The target is a DUF4351 domain-containing protein from a Chloroflexota bacterium.

Target sequence: MTVLRESPWYREILEEGLQQGLQQGLQQGLQQGLQQGLQQGLQQGLRQGVVRLLQERFGTANGQMEAIGRDLEAIRDPDLLQDLLVEAARTESLDAFLDRLRSLA

Starting minibinder sequence: SEKIKDKADDLKDEIDDLKDKVDESDALTDAEKEVLKFFLDGVEKVLDAVEELADAIKDDPTGDVVLASLAETVAPAGPFFKRVVNIYKALTSN

A model of the two together, with the target as the first chain:
């Protein structure tokens, strides 16, 4: 086995196998990390958007803001969070929005 | 490498166009503009990061497979941008 291990062809085959394994592991980790980061960033951005719009429109500076934030953390569906963002911009009252939010939780 | 940058640049142009529409809108409040621009900046930062990774590995002999994976990862940025477009449309329609 000593002659085979020292041959240029043996080293090339071994190095190709190592590089392919590293490349596959890096590719999978990078792809999963970017997809998870995009999803989590979108969810958190939508939640922060809801709070930002409600705070601007209604001035929810007391404990209601913390309660809204806790309820939003339980909602992970980005389509539902998007609907809530649009509703935060359009609702006629904070109470109407809170009734909607409680019906989802 | 050049194809990833071309796709990212095309999407950045669409992002810039929507930023201009958001800034010029009379139907959006300042807070709504702020929220929309936050999302558009987020999509743009993802595209910038992908371009930087593509540049860092473009000369690596093993980089072609990683570059193909980055190109497939950039593809989800399109649906994210389309979600922001849909939010814009919902906020400006009434």
């Amino acid at each position: 086995m000593t002659v085979l291990r020292e041959s240029p062809w043996y080293r090339e085959i071994l190095e190709e196998g190592l590089q392919q394994g590293l490349q596959q592991g890096l590719q999978q980790g990078l792809q999963q990390g970017l997809q998870q980061g995009l999803q989590q960033g979108l969810q958190q951005g939508l939640r922060q958007g809801v709070v930002r719009l409600l705070q601007e429109r209604f001035g929810t500076a007391n404990g209601q803001m913390e309660a809204i934030g806790r309820d939003l953390e339980a909602i992970r569906d980005p389509d539902l969070l998007q609907d809530l963002l649009v509703e935060a911009a359009r609702t006629e009252s904070l109470d109407a929005f809170l009734d909607r939010l409680r019906s989802l939780a | 490498s050049e194809k990833i940058k071309d796709k990212a640049d095309d999407l950045k142009d669409e992002i810039d166009d929507l930023k201009d529409k958001v800034d010029e809108s009379d139907a959006l409040t300042d807070a709504e503009k702020e929220v929309l621009k936050f999302f558009l900046d987020g999509v743009e930062k993802v595209l910038d990061a992908v371009e930087e990774l593509a540049d860092a590995i473009k000369d690596d002999p093993t980089g072609d497979v990683v570059l193909a994976s980055l190109a497939e990862t950039v593809a989800p940025a399109g649906p994210f941008f389309k979600r922001v477009v849909n939010i814009y449309k919902a906020l400006t329609s009434n």

Nothing here has been assayed, and all structures and effects on binding are model predictions.

## Variant 1

The substitutions G42H and P76E, made in the starting binder, are predicted to strengthen binding. In helix 2, G42 has no side chain to offer, whereas H42 lies against target L38 and G41 and hydrogen-bonds to the backbone of target G37. These target glycines probably leave room for a ring to approach the main chain. Binder position 76, in helix 3, remains peripheral, so histidine is the likelier contributor, although neither substitution is tested alone. This variant becomes the template for further changes.

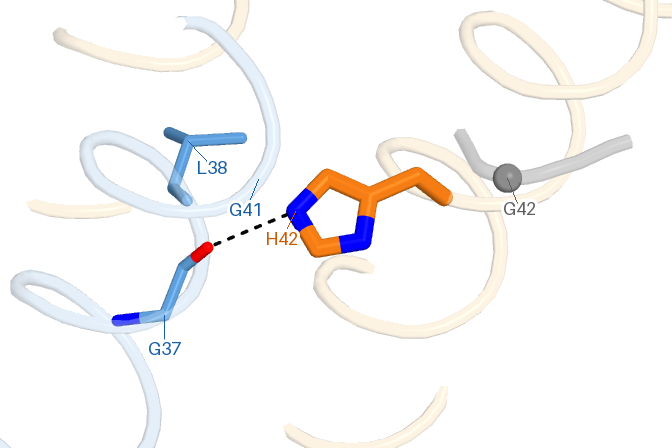
G42H beside target G37, L38 and G41, with the old side chain in gray, the new one in orange and target residues in blue. Only one of the repeated predictions is pictured each time, with dashes for its possible hydrogen bonds; the text follows the consensus of the predictions, so the two can differ.

## Variant 2

With F38Q and H42R, the modelled interface deteriorates sharply. Binder F38 covers target G45, but glutamine finds no lasting partner. Binder R42 still reaches target G41, yet lacks histidine's hydrogen bond and its contact with target L38. Flat rings may suit this glycine-rich surface better than flexible polar chains. The template is unchanged.

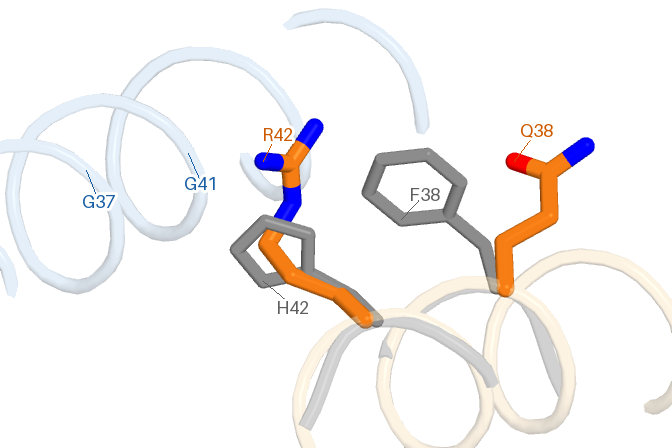
H42R and F38Q near target G37 and G41, with the template superposed on the new pose.

## Variant 3

Combining E72D and A77H gives a large predicted loss. Binder E72 only grazes target Q35, and the shorter aspartate has no persistent contact. Binder H77 engages target L38 more than alanine does, while binder E32 separates from target L53. A bulky, polar ring at position 77 might disturb how the helices sit together, but the contacts leave the size of the loss unexplained. Neither substitution is kept.

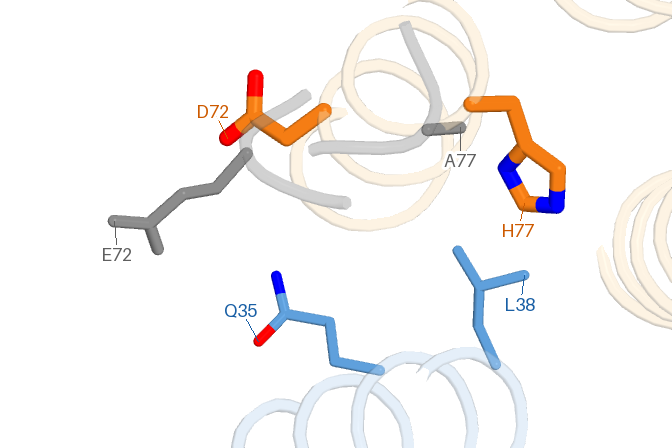
E72D and A77H with target Q35 and L38.

## Variant 4

The variant carrying L70R and L91K is expected to be a much weaker binder. In the template, L70 rests on target L30, and L91 lies at the edge of target A89 and R90. The variant cannot be placed reliably, so its contacts are unknown. Plausibly, arginine spoils a hydrophobic leucine pairing and lysine is repelled by target R90. The template retains both leucines.

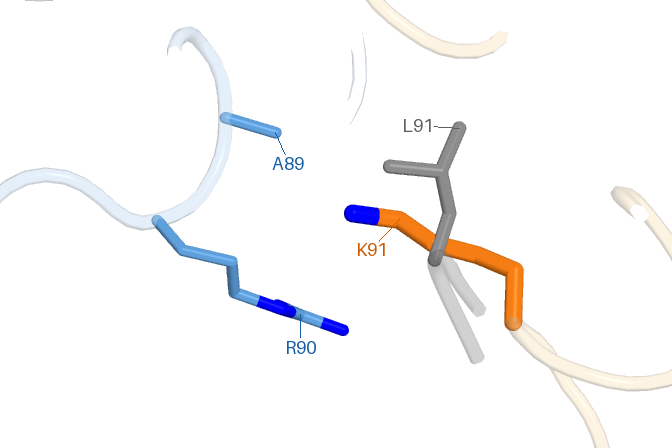
L91K near target A89 and R90, with the variant superposed on the template's pose.

## Variant 5

F39W and A90R together are predicted to weaken binding greatly. Binder W39 meets the same target residues as phenylalanine: L42, G45 and L46. The new arginine stays against target V86 and forms a salt bridge with target D83, but the backbone hydrogen bond to target R90 disappears. Binder H42 also leaves target L38, and hydrogen bonds to target Q23 and P78 are lost. The added bulk may shift the binder at a cost that the salt bridge cannot repay. The pair is discarded.

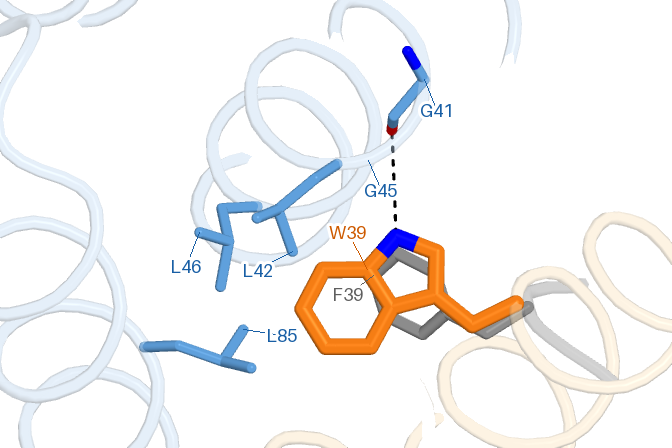
F39W among target G41, L42, G45, L46 and L85.

## Variant 6

V66G with R83L causes a marked deterioration of the modelled interface. Binder R83 forms a salt bridge with target D79 and hydrogen-bonds to target P78 and Q82; leucine retains only packing against target L42 and Q82. At binder position 66, glycine gives up valine's contact with target L26, and its flexibility may destabilize helix 3. Either substitution could contribute, and neither is carried forward.

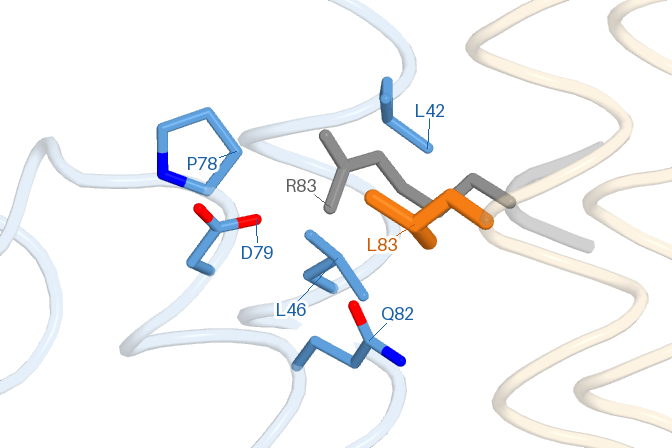
R83L with target L42, L46, P78, D79 and Q82.

## Variant 7

Introducing V46M and V65Y is predicted to weaken binding. Binder M46 contacts target L38, as valine does. Binder Y65 keeps the contact with target Q27 and extends to target Q23, which loses its hydrogen bond to the backbone of binder T62. The larger ring may displace that loop, although an effect of the methionine cannot be excluded. The template stays as it is.

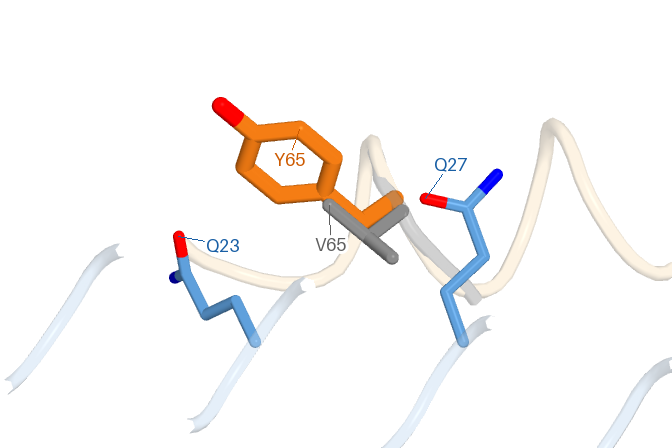
V65Y near target Q23 and Q27, with the template overlaid on the new pose.

## Variant 8

V35T and N86S leave predicted binding essentially unchanged. Binder V35 sits among target G49, R52, L53 and L85. Threonine, similar in shape, keeps target G49 and L85 and hydrogen-bonds to target R52, but loses target L53. Binder S86 hydrogen-bonds to target Q82, which asparagine only brushes, and binder T29 and D30 bond to target E56. The polar gains may merely offset reduced packing and the cost of shedding water. The variant is not adopted.

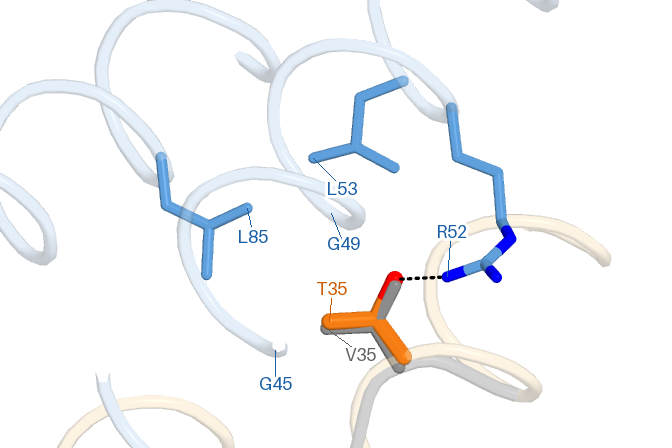
V35T among target G45, G49, R52, L53 and L85.

## Variant 9

With E34R and V35L, the design is expected to be a far weaker binder. Reversing the charge at binder position 34 moves its salt bridge from target R52 to target E56. Binder L35 holds target G49 and L85 but no longer meets target R52 or L53. Both positions thus release target R52, perhaps through charge repulsion and a poorer fit of the longer leucine. E34 and V35 remain in the template.

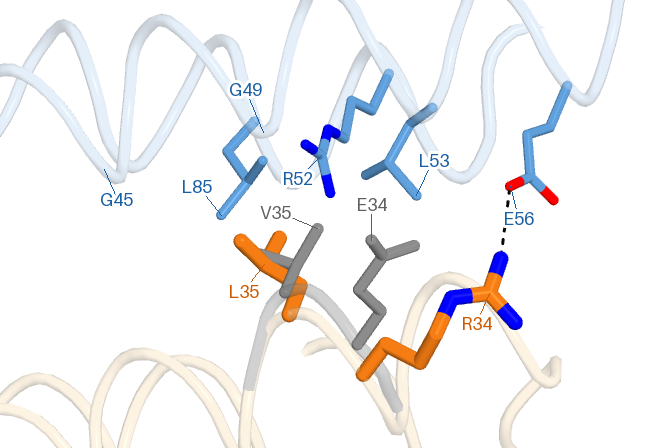
V35L and E34R with target G45, G49, R52, L53, E56 and L85.

## Variant 10

After V46I and E76R, the modelled interface is about as good as the template's. Isoleucine preserves valine's branching and its contact with target L38. Binder R76 lies against target Q35, which glutamate only skims. Tolerance of this charge reversal suggests that position 76 has no strong need for an acidic side chain. The template is retained.

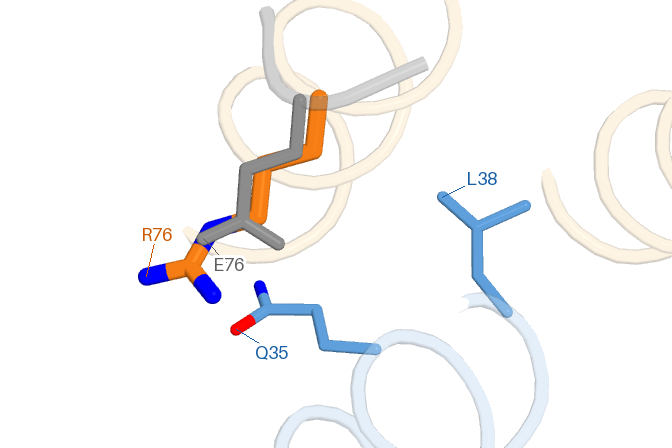
E76R beside target Q35 and L38.

## Variant 11

Combining A49E and F80Y gives a predicted gain. Binder A49 scarcely reaches target L34, whereas glutamate packs against it, presumably through its methylene groups. Binder Y80 preserves the aromatic contact with target L38 and L42, and its hydroxyl has no evident hydrogen-bond partner on the target. The gain comes despite loss of the backbone bond from binder T62 to target Q23. Fuller coverage of the target's leucines may account for it, but the two contributions cannot be separated. This variant becomes the template.

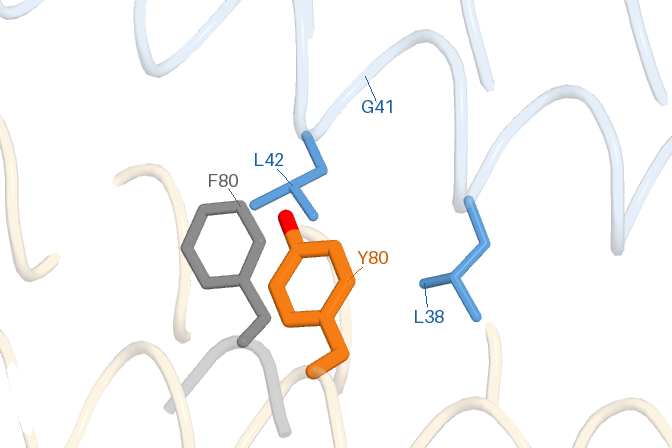
F80Y beside target L38, G41 and L42.

## Variant 12

F39Q and E49I are predicted to weaken binding substantially. Binder Q39 hydrogen-bonds to the backbone of target L42 but loses phenylalanine's contact with target L46. Binder I49 still meets target L34, while binder E32 and V43 part from target L53 and L38, respectively. Placing an amide in the leucine-lined site around position 39 is the more apparent liability, though it is not isolated. Both substitutions are dropped.

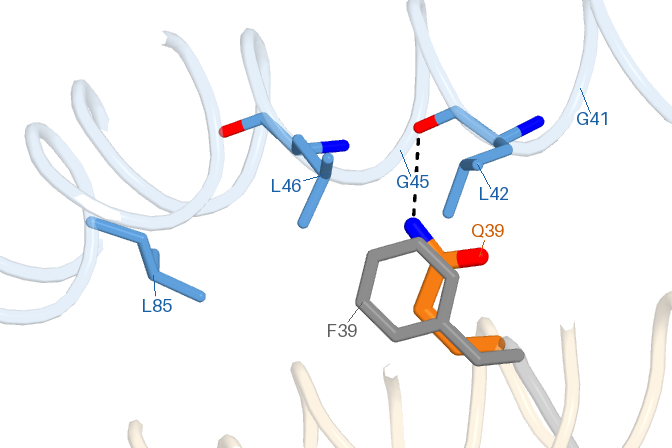
F39Q among target G41, L42, G45, L46 and L85.

## Variant 13

The modelled interface, after V43A and E72D, deteriorates. Shortening binder V43 to alanine removes its contact with target L38. Binder D72 stays marginal, near target Q31 and Q35, and binder T73 gains contact with target L34. Thinner hydrophobic packing is a reasonable explanation, but E72D also accompanies the loss in variant 3 and may have its own cost. The template is unchanged.

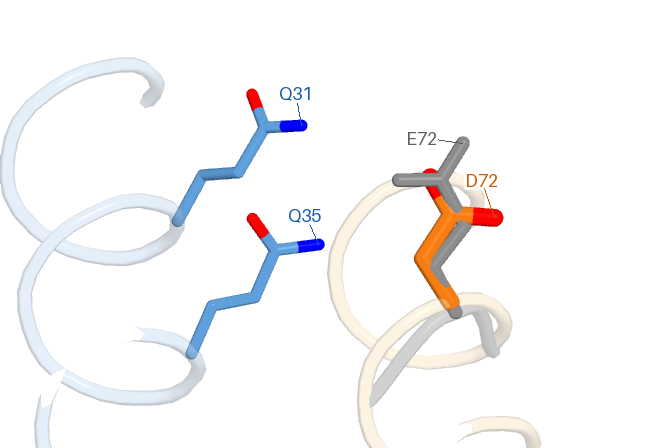
E72D near target Q31 and Q35, with the template superposed on the new pose.

## Variant 14

Pairing S69W with Y80W produces a large predicted loss. Binder W69 touches target Q27 and Q31 but lacks serine's backbone hydrogen bond to target Q35. Binder W80 spreads beyond target L38 and L42 to target Q39, Q43, L46 and P78. Its neighbors rearrange: binder V43 moves from target L38 to L42, and binder R83 leaves target L42. The indoles may crowd an already fitted surface, so that wider contact brings no benefit. Neither is kept.

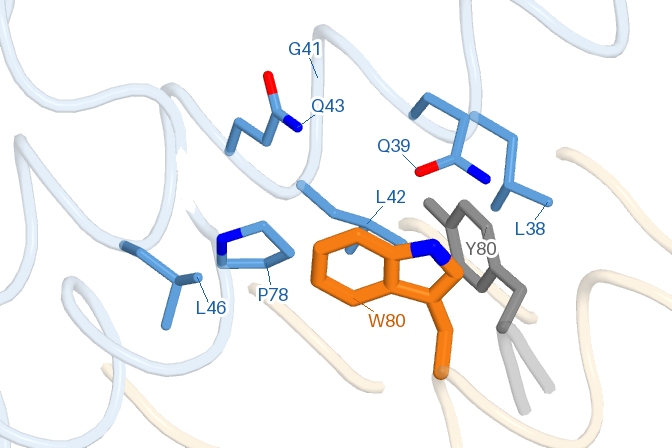
Y80W among target L38, Q39, G41, L42, Q43, L46 and P78.

## Variant 15

The variant with F39L and R83I is expected to bind about as well as the template. Binder L39 keeps target G45 and L46. Binder I83 packs against target P78 and Q82 without arginine's salt bridge or hydrogen bonds, while binder H42 gains hydrogen bonds to the backbone of target L38 and L42, possibly compensating. Arginine is therefore dispensable in this setting, which cautions against attributing the loss in variant 6 to its removal alone. The template keeps F39 and R83.

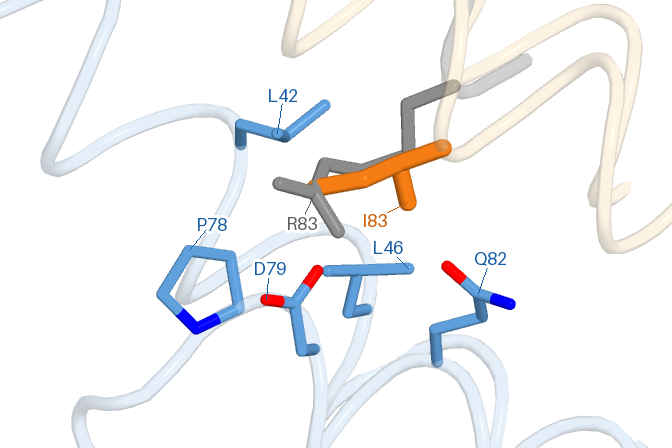
R83I with target L42, L46, P78, D79 and Q82.

## Variant 16

K7A and L91F bring no appreciable change in predicted binding. Binder position 7, in helix 1, has no stable contact in either form. Binder F91 exchanges leucine's backbone hydrogen bond to target R90 for packing against target L53, L85 and A89. Binder E32 and V43 meanwhile lose target L53 and L38, respectively, so the gains and losses may cancel. The pair is not carried forward.

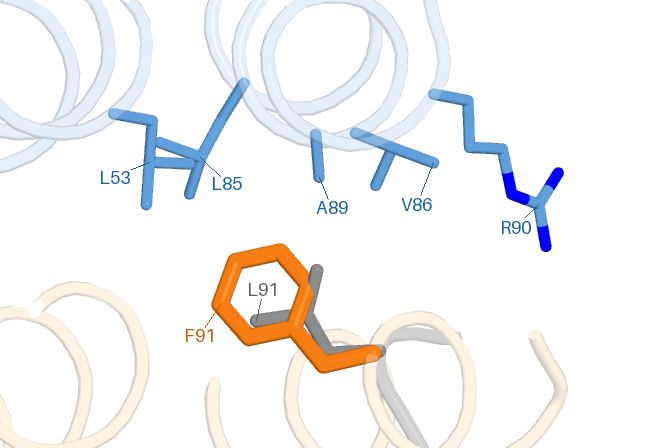
L91F among target L53, L85, V86, A89 and R90.

## Final design and target preferences

The best design is variant 11, which carries G42H, A49E, P76E and F80Y. It is expected to be a much stronger binder than the starting design, and its interface is modelled with confidence.

Final sequence: SEKIKDKADDLKDEIDDLKDKVDESDALTDAEKEVLKFFLDHVEKVLDEVEELADAIKDDPTGDVVLASLAETVAEAGPYFKRVVNIYKALTSN

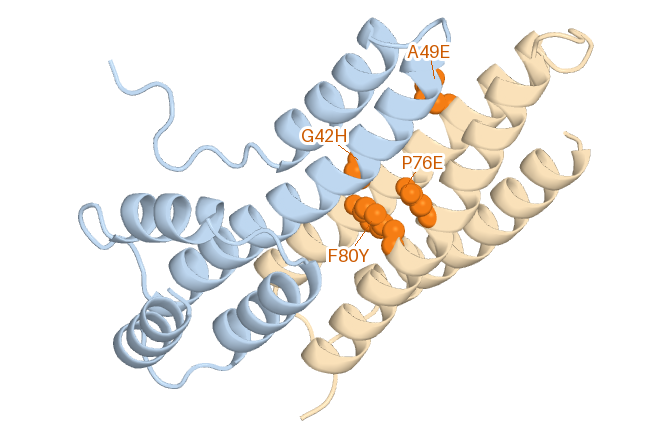
The final complex, with the target in pale blue, the binder in pale orange and side chains that differ from the start as orange spheres.

The predictions favor a binder whose helices 2 and 3 cover the target's leucines and glycines with closely fitted side chains. Because substitutions come in pairs, preferences at single positions are inferences. In helix 2, they point to rings at 38 and 42 over the target glycines, phenylalanine or leucine at 39, and branched hydrophobic residues at 43 and 46 against target L38. Binder position 35 suits compact valine or threonine, 34 an acid facing target R52, and 49 a glutamate reaching target L34.

In helix 3, the predictions favor tyrosine at 80, alongside binder E49, with I87 and A90 covering target L85 and V86. Binder position 83 accepts arginine, or isoleucine when paired with F39L. They disfavor the combinations that put tryptophan at binder positions 39, 69 or 80, glutamine at 38 or 39, positive charge at 34, 42, 70, 90 or 91, or smaller residues at 43 or 66. An added contact or salt bridge is no assurance of a predicted gain, especially when existing packing is disturbed.